Biochemist: How does our 67-residue minibinder sit on its target, an acyl-CoA dehydrogenase/oxidase C-terminal domain-containing protein from Hyphomicrobiales?

Target: MIDDPRGFGLKKPALAAAFSDDLREAVHGLAEDDFRAVLPILVEHGLLQLFVSPLEQGGYSYTGDWKSVLGCLSEIGGIDLSTARLLEGHLNVLQLVSLYGSTAQQNFVLETVQNGGMLGVWGADGREPVKLDGVEGTSAWCLSGSKRYASGAGVLRAALVPISQKDGPMQLLLLPVDDPSRVDLSSWHYRGMQRTASGTYSFENLTVGPEAFVGQPDCYRLEPWFVGGIWRCAAAQLGAIEAIVKIIAWELNDNGRAEHPLQRARIGRAIMQARTARLWIEDAAQRVETTRPNADADEIAQTVALSAYSRLVTEEAAMSVIDLAERALGLGSFENSHPVERLTRDLAVYIRQANPDAVLLQHGRVLASSL

Starting design: MMYRLSDNEKLYTIPFEKPNTKEYSVTLMLQRTNPKTGKSKYYYVIVDFKNKEEQEAFLEEVAEAMK

Here is the predicted structure of the unmutated complex.
């Protein structure tokens, strides 16, 4: 399907040209793992509070409609995927705290973003899973364990930390995470996405009160909001996919090879793949973000399943576009200074999410049962 | 009549409030540890309140009862 017929294929930039230019200039000169130099650019251009609107009585409303969020994440993803990944986590916190947070937690988030603090969600346990234990004779809790793949460790001001309890509910906590003694960045040894500052954060001997708890037990897993991260991550990946397609077309046209039949075929396939991913991601985003309050379980399950499939479609599109770029541009596409090199290397890492075969199998059963 | 916790049981309270939607609640969570295996199981109920004053009164009652 063509983009919104009312817009008829016209795509307005979601972000100011000045921001995009500043980000491109900064990442061009930075080491692959240096996010600290990027964060001030996000702060200067107001990206951290872009989708919040303070409420008169305290707290905020989350104003991130799916079109604006998709545009934001995809435009940044076409420039620097690590930055888009970190911003996705930030937006996830803004939405979740607007849904489940107390007024005090919403005020904390609002103050944090107004003071240039970035937020994130850390779902993956380290070697020792994060645990909560009540402190005898008090209303306090003591944490232990760690989170791994903690994107933005050492940079984030606060994080949402889901804690699974054996034979109990999952509890979601909002915690300051700005203690550098708890950070270990030495664990990320992968070829891409290095600017996410993904590491391990220790919660050992951290004492928290009841005010740290976000929402009611198990609220973090409530659908469709839980799968919202799938379409947002895919939106960032789509930005890289579309940028790679543009680089292929531009370079082949610039070097006089765009009219070669095999190169024209590669450009065509790349466009088809990018368009396919965009359509799936837009459908998933719309379904998740416009879910009606009284949607029944079958409607929710269908939304979850189609959202999960949008990830798989995006993964396939990404792999295809990377291959097409490498074939179309040859050895030059691997040159460190080539604009496509980092995009493809980061994209190849970012699309490697857990259990794609299990996702396909599980949701195929759900969708097939409704035929 | 008040339920008395055994030595292998602990009770926790987790308050929640969102005044803009007039939501005030407390999660009462019971941890029961099997003395033979050392494994814990969790049970909980959510108690809703009309306002913050009733929520705070409930929390004080639970705190007093757990002394």
């Amino acid at each position: 399907m063509i983009d919104d017929p009312r817009g008829f294929g016209l795509k307005k930039p979601a972000l100011a040209a000045a921001f995009s230019d500043d980000l491109r200039e900064a990442v061009h000169g930075l080491a692959e793992d240096d996010f600290r130099a990027v964060l001030p650019i996000l702060v200067e251009h107001g990206l951290l509070q872009l989708f919040v609107s303070p409420l008169e009585q305290g707290g905020y409303s989350y104003t991130g409609d799916w079109k604006s969020v998709l545009g934001c994440l995809s435009e940044i993803g076409g420039i620097d995927l690590s930055t888009a990944r970190l911003l996705e986590g930030h937006l996830n916190v803004l939405q979740l705290v607007s849904l489940y947070g107390s007024t005090a937690q919403q005020n904390f988030v609002l103050e944090t973003v107004q003071n240039g603090g970035m937020l994130g969600v850390w779902g993956a346990d380290g070697r020792e899973p994060v645990k909560l234990d009540g402190v005898e004779g008090t209303s306090a809790w003591c944490l232990s364990g760690s989170k791994r793949y903690a994107s933005g460790a050492g940079v984030l001001r606060a994080a949402l930390v889901p804690i699974s309890q054996k034979d109990g509910p999952m509890q979601l906590l909002l915690l300051p995470v700005d203690d550098p003694s708890r950070v270990d960045l030495s664990s990320w040894h992968y070829r891409g996405m290095q600017r996410t500052a993904s590491g391990t954060y220790s919660f050992e001997n951290l004492t928290v009160g009841p005010e740290a708890f976000v929402g009611q037990p198990d609220c973090y897993r409530l659908e469709p909001w839980f799968v919202g991260g799938i379409w947002r991550c895919a939106a960032a990946q789509l930005g890289a996919i579309e940028a790679i397609v543009k680089i292929i077309a531009w370079e082949l046209n610039d070097n006089g090879r765009a009219e070669h039949p095999l190169q024209r075929a590669r450009i065509g396939r790349a466009i088809m793949q990018a368009r396919t991913a965009r359509l799936w991601i837009e459908d998933a985003a719309q379904r998740v973000e416009t879910t009606r309050p009284n949607a029944d379980a079958d409607e929710i399950a269908q939304t979850v399943a189609l959202s999960a499939y949008s990830r798989l479609v995006t993964e396939e599109a990404a792999m295809s576009v990377i291959d097409l770029a490498e074939r179309a541009l040859g050895l030059g596409s691997f040159e460190n200074s080539h604009p496509v090199e980092r995009l493809t290397r980061d994209l190849a890492v970012y699309i490697r999410q857990a259990n794609p075969d299990a996702v396909l199998l599980q949701h195929g059963r759900v969708l097939a049962s409704s035929l | 009549m008040m339920y008395r916790l055994s030595d292998n049981e602990k009770l926790y309270t987790i308050p929640f409030e969102k005044p803009n939607t007039k939501e005030y609640s407390v999660t009462l969570m019971l941890q029961r540890t099997n003395p033979k295996t050392g494994k814990s199981k969790y049970y909980y109920v959510i108690v809703d309140f009309k306002n913050k004053e009733e929520q705070e009164a409930f929390l004080e009652e639970v705190a007093e009862a757990m002394k």

Structural biologist: Its second strand lays Y12 and I14 against target W141, and F16 against target Y100. Its third and fourth strands cover the target loops around P169 and P217. All structures and outcomes here are computed, so experiments might show something different.

Biochemist: With that as our reference, which way does S40Q shift predicted affinity?

Structural biologist: Neither way; affinity is likely about unchanged, so the reference stays. On the fourth strand, serine grazes target K166 and D167, while glutamine grazes target L132 and D133. Neither engages much.

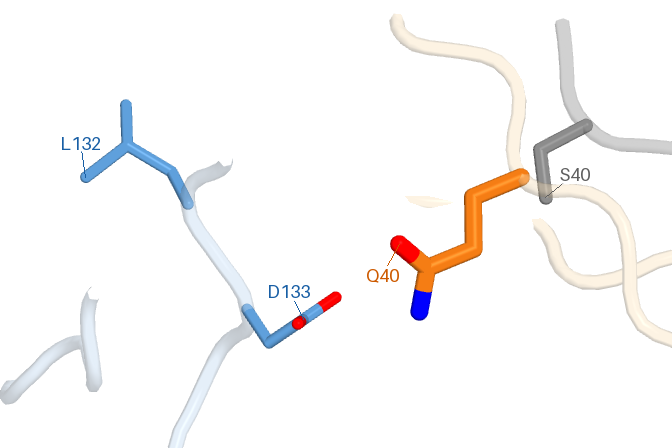
S40Q near target L132 and D133, with the old side chain gray, the new one orange and target residues blue. Here and below, any dashes link polar atoms that lie close in one sampled model; some don't hold up in repeat predictions, and the text doesn't count them.

Biochemist: Would K18R be expected to raise or lower binding?

Structural biologist: Raise it greatly, most likely, and this mutant becomes the reference. The second-strand lysine hydrogen-bonds to the target backbone at S98 and L99; arginine also reaches G101. Its broad guanidinium group probably suits this cluster of carbonyl oxygens better.

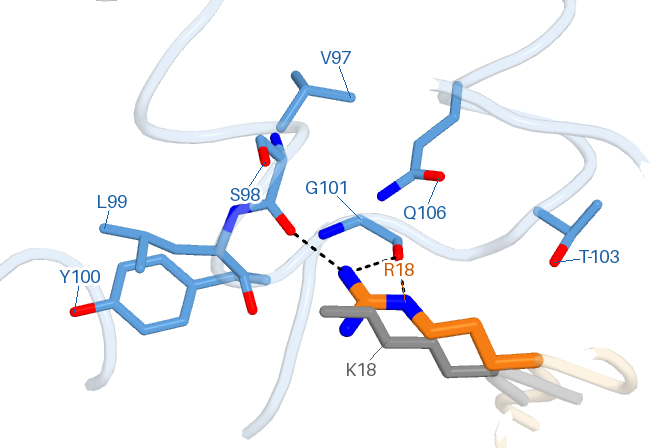
K18R with target S98, L99 and G101.

Biochemist: Can you tell me whether E17V damages the interface?

Structural biologist: Yes, binding likely suffers badly. Binder E17 makes a backbone hydrogen bond with target T103, whereas the mutant cannot be placed reliably. Valine has the same backbone groups, so that contact alone doesn't explain the loss.

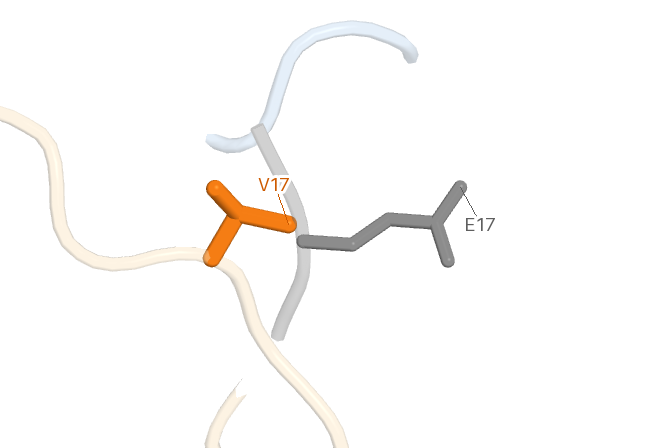
E17V, with the mutant laid onto the reference pose.

Biochemist: True or false: F16R and the reference are expected to bind about equally?

Structural biologist: False; the mutant is predicted to bind far worse. Binder F16 rests against target G101 and S102, and with arginine no convincing arrangement emerges. Presumably a flexible, charged side chain cannot replace the ring's packing.

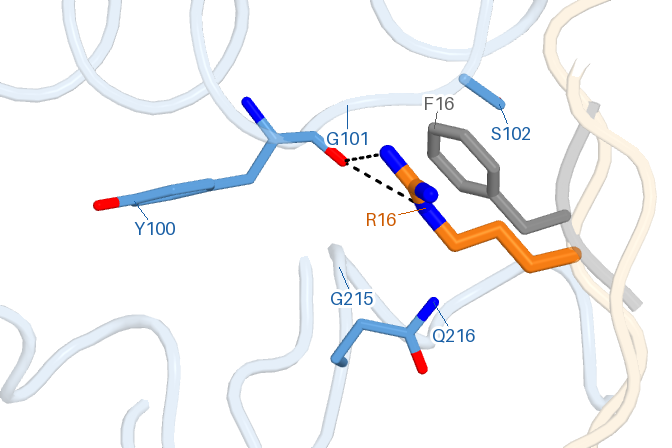
F16R with target Y100, G101, S102 and G215.

Biochemist: Predict the direction in which P15E shifts affinity.

Structural biologist: Downward; affinity likely drops steeply. Binder P15 nestles against target P210, while the mutant's placement is uncertain. Glutamate may forfeit both that nonpolar contact and proline's restraint on the second strand.

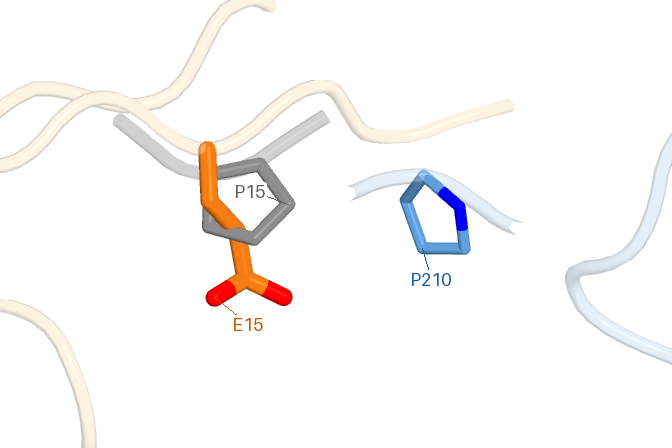
P15E with target P210.

Biochemist: Relative to the reference, would T13V+E17R be expected to raise or lower binding?

Structural biologist: Lower it sharply, most likely. On the second strand, T13 skims target P210, but valine finds no lasting partner. Binder R17 lies against target Y100 and G101, replacing E17's backbone bond to T103. The binder shifts, and its F16 leaves target G101 and S102. Neither swap can be blamed separately.

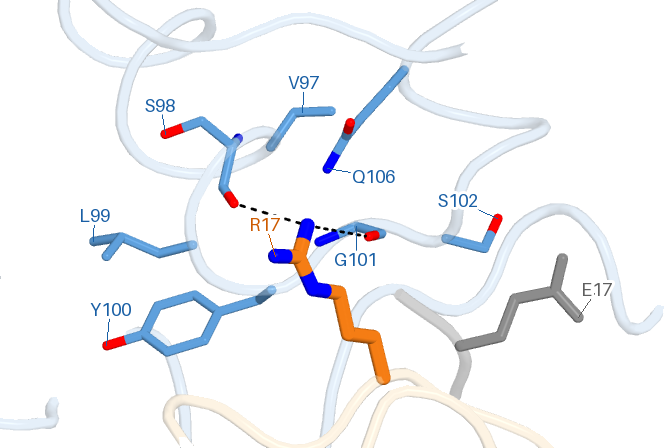
E17R near target Y100 and G101, with the old binder laid onto the new pose.

Biochemist: Does R18F+M29A damage the interface?

Structural biologist: Yes, binding likely suffers heavily. Phenylalanine cannot supply arginine's hydrogen bonds and instead meets target Y100, G215 and Q216. The binder moves, so third-strand position 29, formerly brushing target P169, Q171 and P217, contacts W141. The lost bonds plausibly matter, but the swaps' effects are entangled.

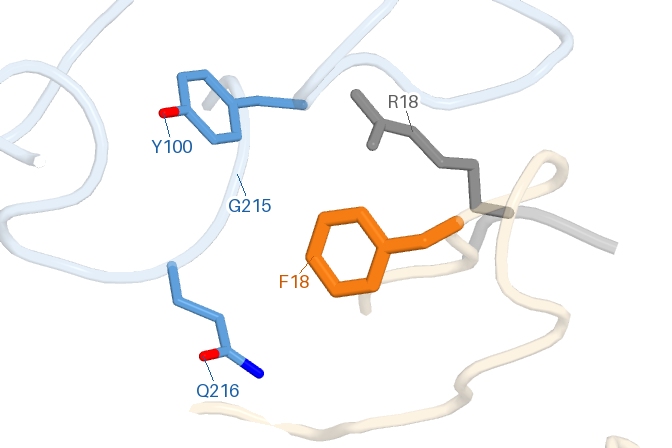
R18F near target Y100, G215 and Q216, with the old binder laid onto the new pose.

Biochemist: Suppose I claim R18K+M66L is expected to bind about as well as the reference.

Structural biologist: False; predicted binding is far weaker. Lysine keeps the bonds to target S98 and L99 but loses G101. Position 66, in the binder's helix, makes no persistent contact either way. Given what K18R does alone, its reversal is the likelier cause.

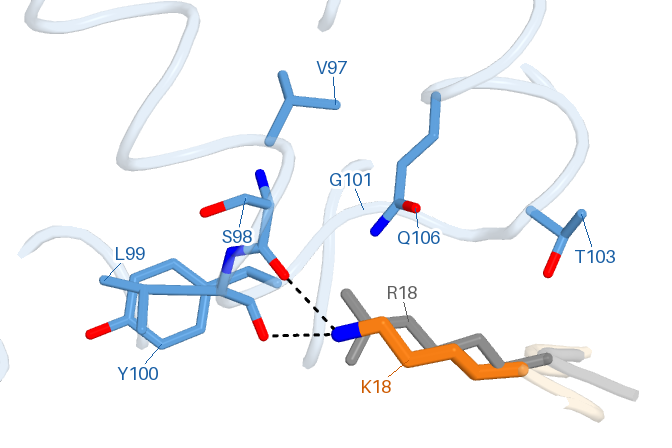
R18K with target S98, L99 and G101.

Biochemist: Which way does M2I move predicted affinity?

Structural biologist: Upward; affinity likely rises greatly, making this the reference. On the first strand, methionine has no stable partner. Isoleucine packs against target G134, V135, E136, S139 and W141, and its backbone hydrogen-bonds to those of G137 and T138. Binder M1 joins in too. A beta-branched side chain favors extended backbones, which may help the strand pair with this target loop.

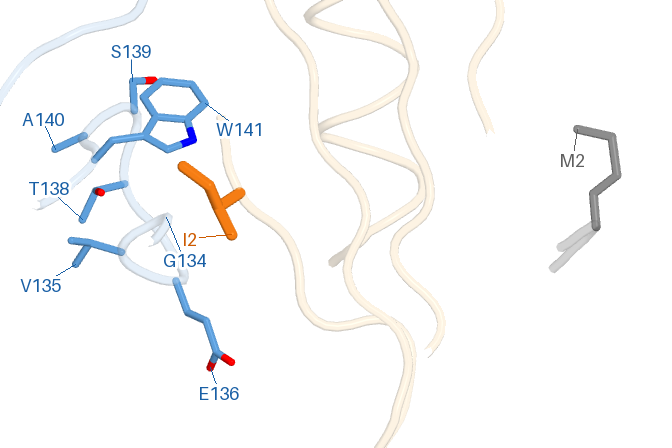
M2I near target G134, V135, E136, S139 and W141, with the old binder laid onto the new pose.

Biochemist: Is Y42R expected to raise or lower binding?

Structural biologist: Lower it, most likely. The fourth-strand tyrosine hydrogen-bonds to target Q165 and lies across D167, G168 and P169. Arginine keeps Q165 and gains bonds to the target backbone at L132 and D167, but these apparently don't repay the ring's lost packing.

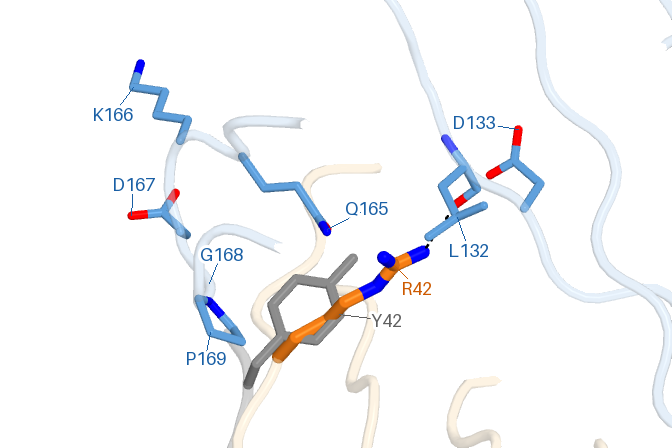
Y42R with target L132, Q165, D167, G168 and P169.

Biochemist: Can you say whether I14Y+F16H harms the interface?

Structural biologist: Yes, binding likely suffers greatly. Tyrosine retains isoleucine's contacts with target W141 and F213 and adds a hydrogen bond to Q171. Histidine keeps target S102 but loses Y100 and G101. That loss may dominate, though neither swap is isolated.

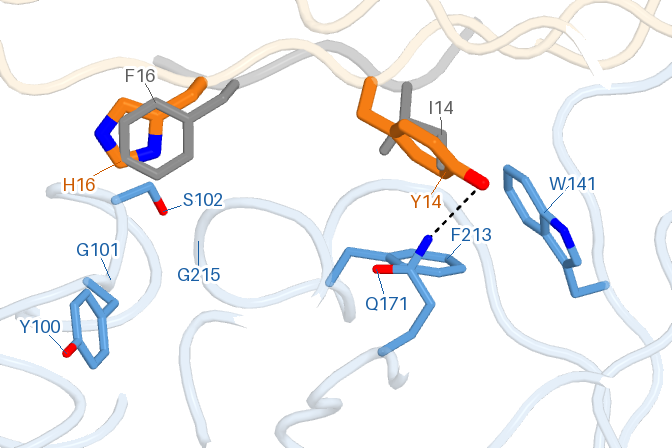
I14Y+F16H with target Y100, G101, S102, W141, Q171 and F213.

Biochemist: R18W and the reference are predicted to bind about equally: true or false?

Structural biologist: False; the mutant is expected to bind far worse. Tryptophan trades arginine's bonds to the target's L99 and G101 backbone for packing against Y100, G215 and Q216. Binder E17 also loses its bond to target T103. As with phenylalanine, aromatic bulk seems a poor substitute.

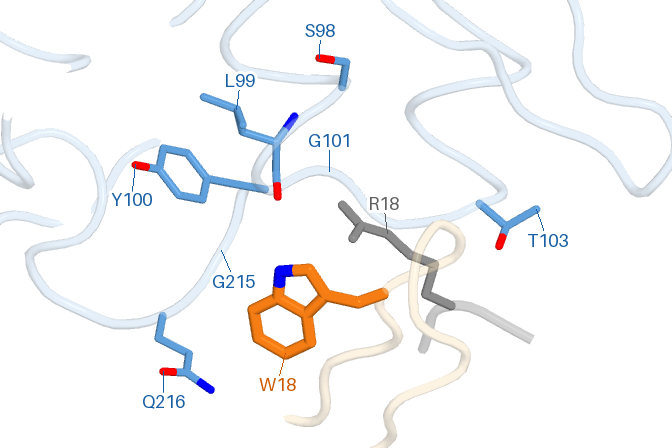
R18W with target L99, Y100, G101, G215 and Q216.

Biochemist: Predict how P19E+N20H shifts affinity.

Structural biologist: Upward; affinity likely rises, and this becomes the reference. In the loop after the second strand, proline only skims target T103, whereas glutamate packs there and forms a backbone hydrogen bond, perhaps through the amide hydrogen proline lacks. Histidine keeps asparagine's contacts with target Q57 and T103, exchanges a bond to G58 for packing, and adds hydrogen bonds to T103 and Q106. The credit belongs to the pair.

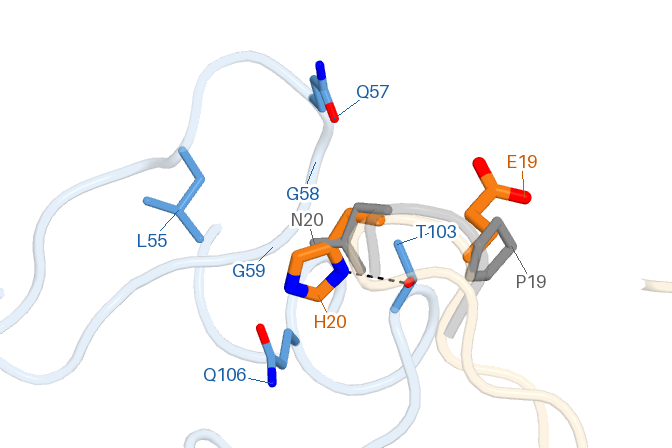
P19E+N20H with target Q57, G58, T103 and Q106.

Biochemist: Is M29Q+K39E predicted to raise or lower binding?

Structural biologist: Neither; binding likely stays about level, and the reference stands. On the fourth strand, glutamate replaces a like-charge encounter with target K166 by a salt bridge, but sits near negative D167. Glutamine loosens methionine's packing against target P169 and P217. These effects may cancel.

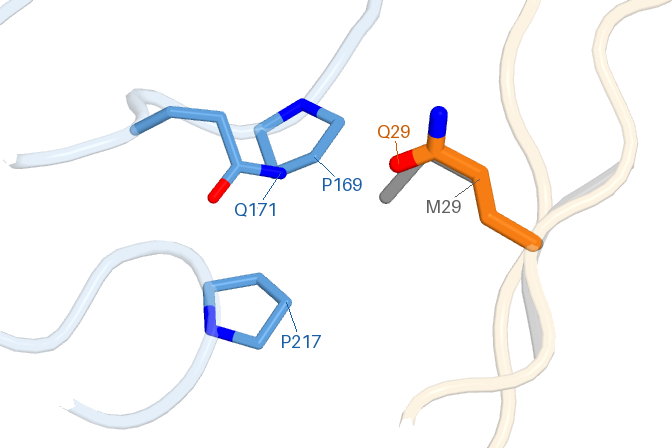
M29Q with target P169, Q171 and P217.

Biochemist: Which design is best overall?

Structural biologist: The one carrying M2I+K18R+P19E+N20H, predicted to bind far better than the start, with a confidently modelled interface.

Final design: MIYRLSDNEKLYTIPFEREHTKEYSVTLMLQRTNPKTGKSKYYYVIVDFKNKEEQEAFLEEVAEAMK

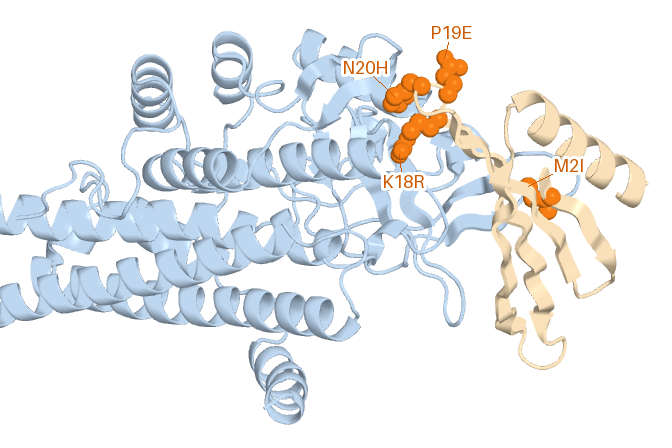
The final complex, with the target pale blue, the binder pale orange and the M2I+K18R+P19E+N20H side chains as orange spheres.

Biochemist: What does this target want from a binder?

Structural biologist: The predictions favor isoleucine at binder position 2, beside the target loop leading to W141. Along the second strand they favor proline at 15, phenylalanine at 16, glutamate retained at 17, and arginine at 18 donating hydrogen bonds to the target backbone. Binder E19 and H20 together engage target T103, while tyrosine at 42 covers the target's Q165 loop.

They argue against charge at binder positions 15 and 16, valine at 17, lysine or aromatics at 18, and arginine at 42. New contacts often fail to improve predicted binding when established ones are lost in exchange.